Researcher: The target is the phosphocarrier protein HPr from unclassified Alphaproteobacteria.

Target sequence: MTDVYAHVEIKNIKGLHARAAAAFVKIADGFIGTDISVSKNGQEVSGKSILGLMTLAASKGTVITIKTEGAEAKKALDDLVGLVNEKFNED

Starting nanobody, numbered sequentially along the chain: QVQLQESGGGSVQPGGSLTLSCAASGYTEDPEEMGWFRQAPGKENEGVAAIYWKNGNPTYADSVKGRFTISRDNAKDTVYLRMNSLKPEDTAIYYCASVQFERRTEGTALYWGQGTQVTVSS

Co-folded model of the target and the binder:
Amino acid sequence: MTDVYAHVEIKNIKGLHARAAAAFVKIADGFIGTDISVSKNGQEVSGKSILGLMTLAASKGTVITIKTEGAEAKKALDDLVGLVNEKFNED
Amino acid sequence: QVQLQESGGGSVQPGGSLTLSCAASGYTEDPEEMGWFRQAPGKENEGVAAIYWKNGNPTYADSVKGRFTISRDNAKDTVYLRMNSLKPEDTAIYYCASVQFERRTEGTALYWGQGTQVTVSS
């Protein structure tokens, strides 16, 4: 079993706010057999928790770490990194 | 219909303590998560604390770590925010939030309470 991770910068103006967190979780929930976590400065939350993601307070310019483990871990990571890099389809 | 009712707000001096509670009703199943957000005048809504319902794991904003504690009472569908060492910067309307999976839409829904005022001033 392999976990994979990526460091990705938040680029959208509002950062990881409610809509962005919901979009992230919508993708993450599609990977049923995959554990997904997001961390900032040692604080780690589930990537499937809307309120947890919002509480990280990851603003524009913040680097977060996305880690995936389990079934389809690499694809989940790629899809989530893509969402972040596309500014959560905002701006 | 899901309803969230906050209580426990009030005025305190700096260094004081308050405990907020949020009672949830109208659910047919346990929430996925519940939490607290706050909005100070002229500022954006910000997350304060959240608790994942299944395992009780809490998450806190950096600004409140070590001072605030989120907890739950599974039997009552109630979440609490114990706030210690309050500062003027904590002055805000505090909102309870709940995330529920809704089978009709096959999606998650985010519900908000009406808010309760917390004022910290000398």

Modeller: All structures and effects here are computed rather than measured, with each outcome resting on how a model rates the predicted interface.

Researcher: In the first trial, how does the binder swap G35→L fare against the starting design?

Modeller: It is predicted to fare far worse. G35 in CDR1 just grazes target L51, and with leucine the model finds no reliable binding arrangement. There is probably too little room for the side chain.

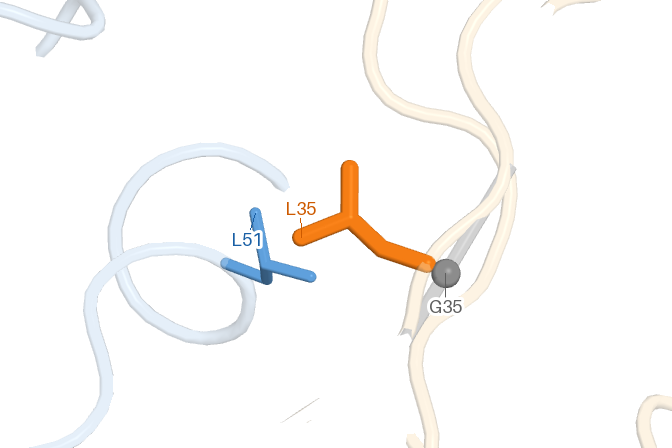
G35→L overlaid on the starting pose near target L51, with the old residue gray, the new orange and the target blue. These views use one predicted model apiece and draw its polar contacts as dashes; the text counts only contacts that most of the models share.

Researcher: What's the verdict on T108→Y?

Modeller: Favourable: predicted binding improves. T108 in CDR3 hardly reaches target I50, whereas tyrosine packs against target V25 and I50 and hydrogen-bonds to D29. Its ring plausibly covers the nonpolar patch while its hydroxyl meets the acid. Binder L110 also gains contact with target M54. This variant becomes the parent, the design that further swaps build on and are compared with.

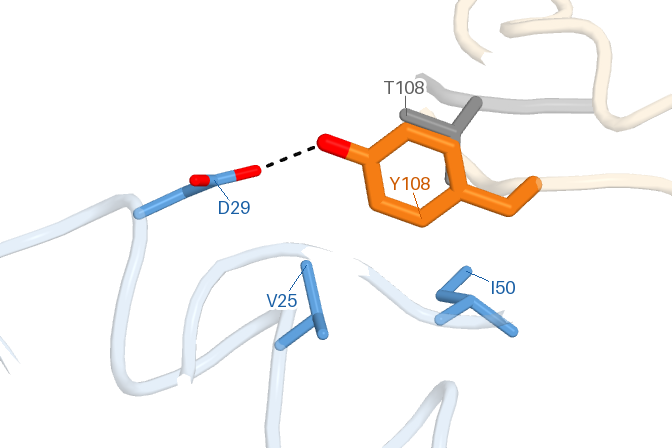
T108→Y with target V25, D29 and I50.

Researcher: How does predicted affinity change with G35→S and L110→F together?

Modeller: It falls sharply. In the parent, G35 lies close to target L51, and L110 in CDR3 rests against target M54. The variant cannot be placed with confidence, and neither swap can be blamed alone.

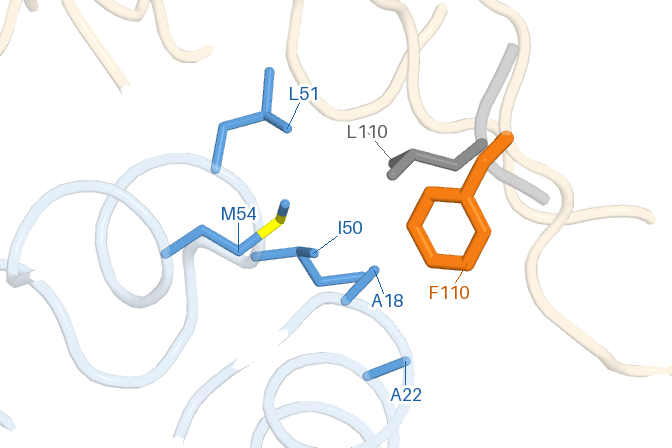
L110→F overlaid on the parent's pose, with target A18, A22, I50, L51 and M54.

Researcher: How does E33→F with V99→T fare?

Modeller: Far worse, by prediction, with no dependable pose. E33 in CDR1 hydrogen-bonds to target S49 and the backbone of I50 and L51, while V99 in CDR3 packs against those two hydrophobic residues. Phenylalanine cannot make these bonds, and threonine adds polarity to a greasy contact, so either could be responsible.

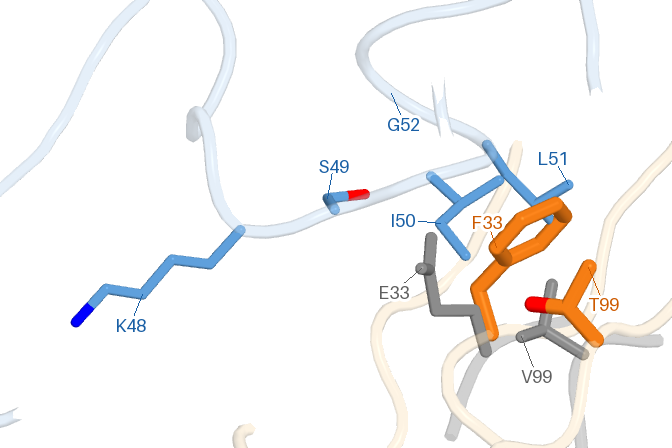
E33→F and V99→T overlaid on the parent's pose, with target K48 through G52.

Researcher: What's the verdict on V99→A?

Modeller: Unfavourable, with weaker predicted binding. Valine meets both target I50 and L51, but alanine only brushes I50. Binder L110 picks up target A18, apparently too little to replace the lost packing.

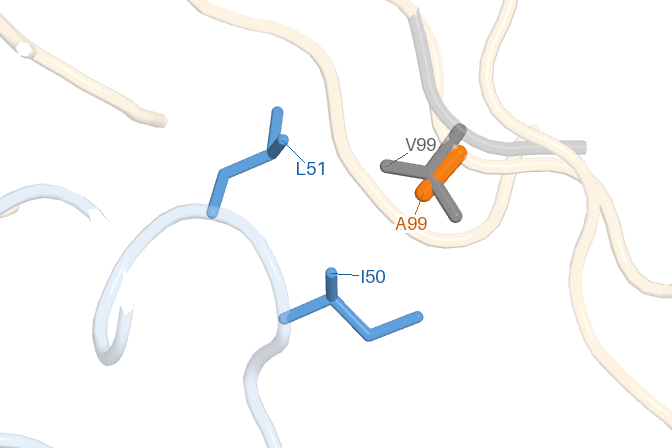
V99→A with target I50 and L51.

Researcher: Describe the change in predicted affinity from V99→I.

Modeller: It holds steady. Isoleucine covers target I50 and L51 as valine does, suggesting that the extra carbon fits but adds little. The parent keeps valine.

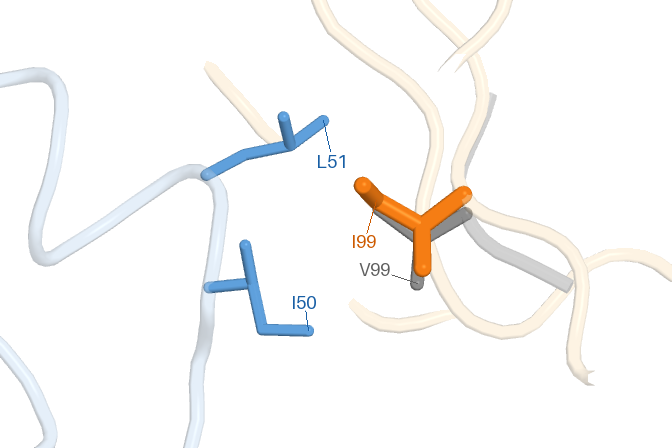
V99→I with target I50 and L51.

Researcher: How does L110→W compare with the parent?

Modeller: It is predicted to fare worse. Leucine contacts target M54, while tryptophan also reaches A18, I50 and L51, and binder T59 gains target G52. However, binder V99 loses its packing against target I50. The large ring may disturb a neighbour's fit, so more contacts need not mean a better interface.

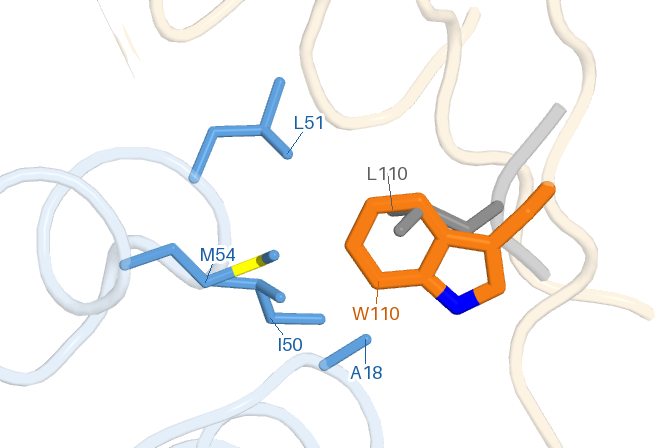
L110→W with target A18, I50, L51 and M54.

Researcher: What's the verdict on F101→W plus G107→E?

Modeller: Favourable: modelled binding improves, and both swaps enter the parent. Neither CDR3 position has a consistent target contact beforehand. Now E107 forms a salt bridge with target K26, which W101 lightly touches. Charge pairing is a plausible reason for the gain, though this trial cannot separate the swaps.

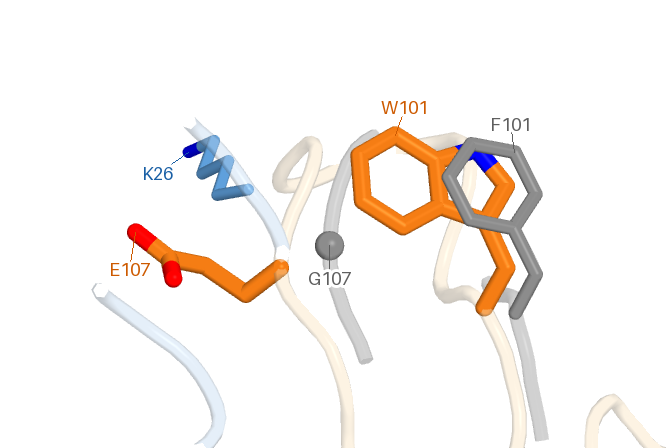
F101→W and G107→E with target K26.

Researcher: What happens to predicted affinity with L110→Q?

Modeller: It falls. Glutamine gives up leucine's packing against target M54 and only skims A18 and I50. Taken with the tryptophan result, this suggests a preference for a medium-sized nonpolar side chain.

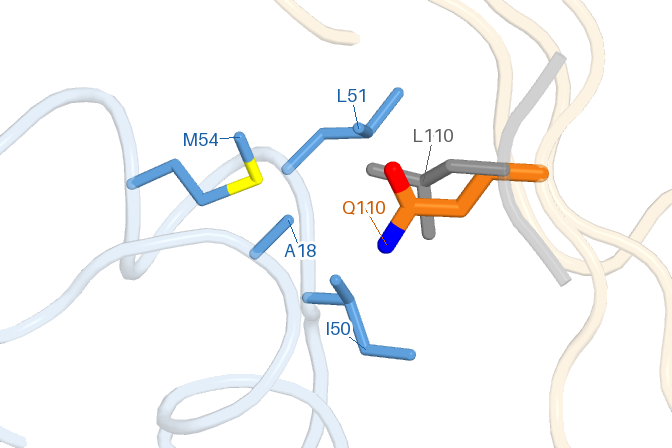
L110→Q with target A18, I50, L51 and M54.

Researcher: How does Y52→M fare?

Modeller: Better, in the prediction. Y52 in CDR2 makes only glancing contact with target K48, whereas methionine settles against S49. A slim, flexible side chain may follow this target loop more easily than a rigid ring. The parent now includes M52.

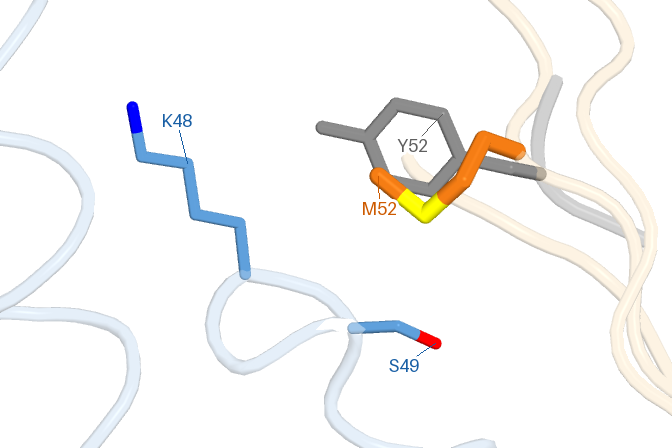
Y52→M with target K48 and S49.

Researcher: What's the verdict on E106→R?

Modeller: Neutral. Predicted binding is about the same, so E106 stays. Both residues hydrogen-bond to target K26 through the CDR3 backbone, which probably explains why reversing the side chain's charge matters little.

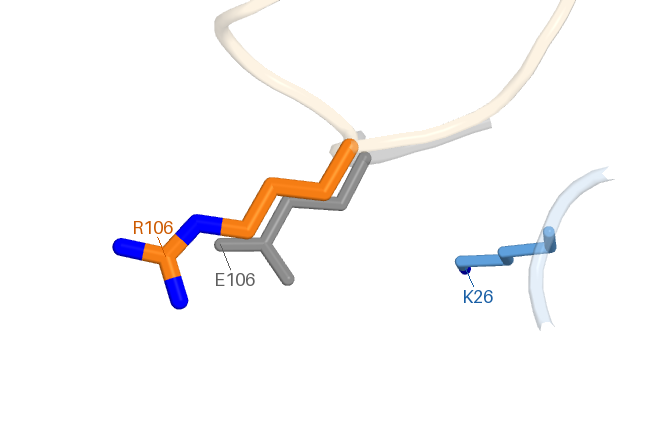
E106→R with target K26.

Researcher: Describe the change in predicted affinity from E107→P.

Modeller: It drops. The salt bridge to target K26 disappears, and proline finds no lasting contact. The binder also loses the E106 backbone bond to K26, the Y108 bond to target D29 and the L110 packing against target M54. Proline restricts the backbone and may reshape CDR3, so the drop cannot be assigned to the salt bridge alone.

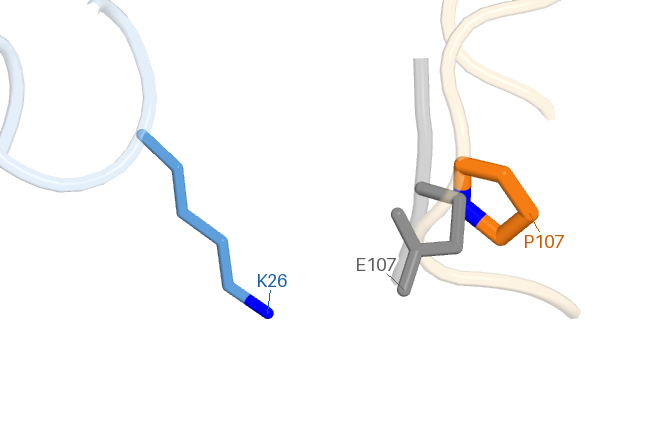
E107→P with target K26.

Researcher: How does G35→F fare?

Modeller: It is predicted to fare far worse. Where glycine sits just within reach of target L51, phenylalanine leaves the model without a credible complex. As with leucine, crowding is the likely cause.

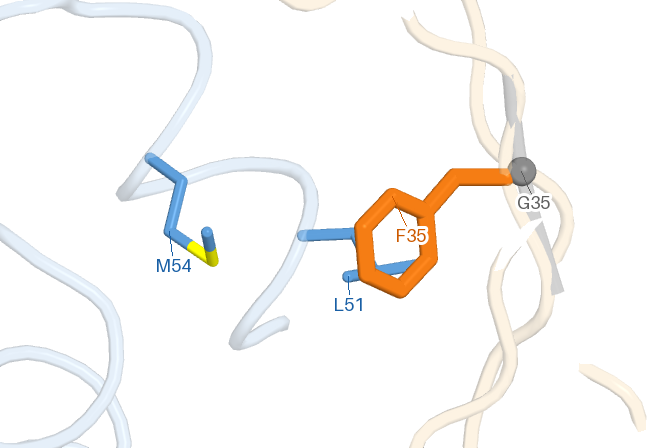
G35→F overlaid on the parent's pose, with target L51 and M54.

Researcher: What's the verdict on A50→G?

Modeller: Neutral, with computed binding essentially unchanged. A50 in CDR2 packs against target L51. Glycine loses that contact, and binder A97 loses its own with L51. The contacts don't explain why this costs so little. Alanine stays.

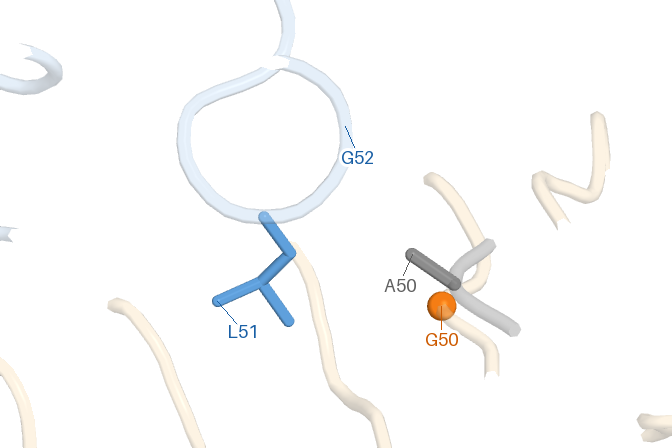
A50→G with target L51 and G52.

Researcher: How does predicted affinity respond to E106→K?

Modeller: It holds steady, and the parent is unchanged. Lysine keeps the backbone hydrogen bond to target K26, as arginine does, again suggesting that charge matters little at this position.

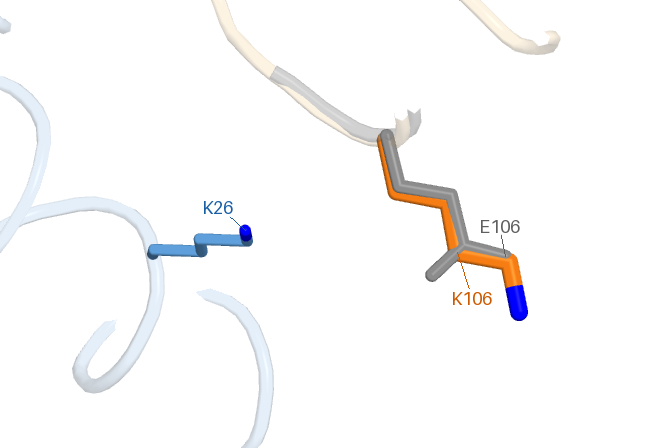
E106→K with target K26.

Researcher: How does T59→V fare against the parent?

Modeller: About equally, by prediction. T59 in CDR2 lies against target V45 and G52, and the similarly sized valine touches both more lightly. Neither the hydroxyl nor the closer packing seems essential. Threonine stays.

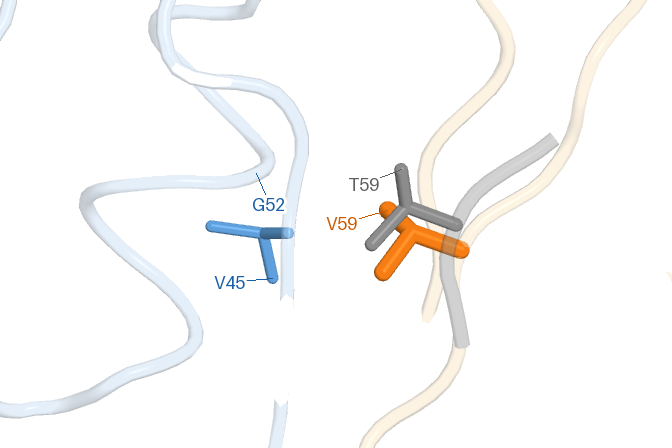
T59→V with target V45 and G52.

Researcher: Which design is best overall?

Modeller: The one carrying Y52→M, F101→W, G107→E and T108→Y. It is predicted to bind far better than the start, and its interface is modelled with confidence.

Final sequence: QVQLQESGGGSVQPGGSLTLSCAASGYTEDPEEMGWFRQAPGKENEGVAAIMWKNGNPTYADSVKGRFTISRDNAKDTVYLRMNSLKPEDTAIYYCASVQWERRTEEYALYWGQGTQVTVSS

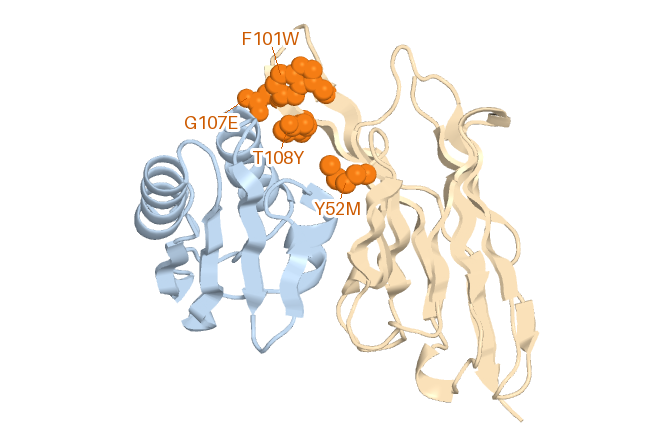
The final complex, with the target pale blue, the binder pale orange and the side chains that differ from the start as orange spheres.

Researcher: What does this target want from a binder?

Modeller: The predictions favour a close nonpolar fit around target I50, L51 and M54, supplied by framework F37 together with binder A50, A97, V99 and L110. Valine or isoleucine suits position 99, and leucine does best of those tried at 110. Alongside, the binder's E33 carboxylate hydrogen-bonds to target S49 and the backbone of I50 and L51, while flexible M52 rests against S49.

They also favour a CDR3 that engages the target helix bearing A22, V25, K26 and D29. Binder Y108 offers an aromatic ring for packing and a hydroxyl for D29. In the final design, target K26 is met by acidic E107, the W101 ring and the backbone of residue 106.

Positive charge at binder position 106, glycine at 50 and valine at 59 are tolerated without predicted gain. The predictions argue against bulk in place of G35, alanine at 99, tryptophan or glutamine at 110, and proline at 107. The pairs G35→S with L110→F and E33→F with V99→T are also best avoided, although each swap's share is unknown.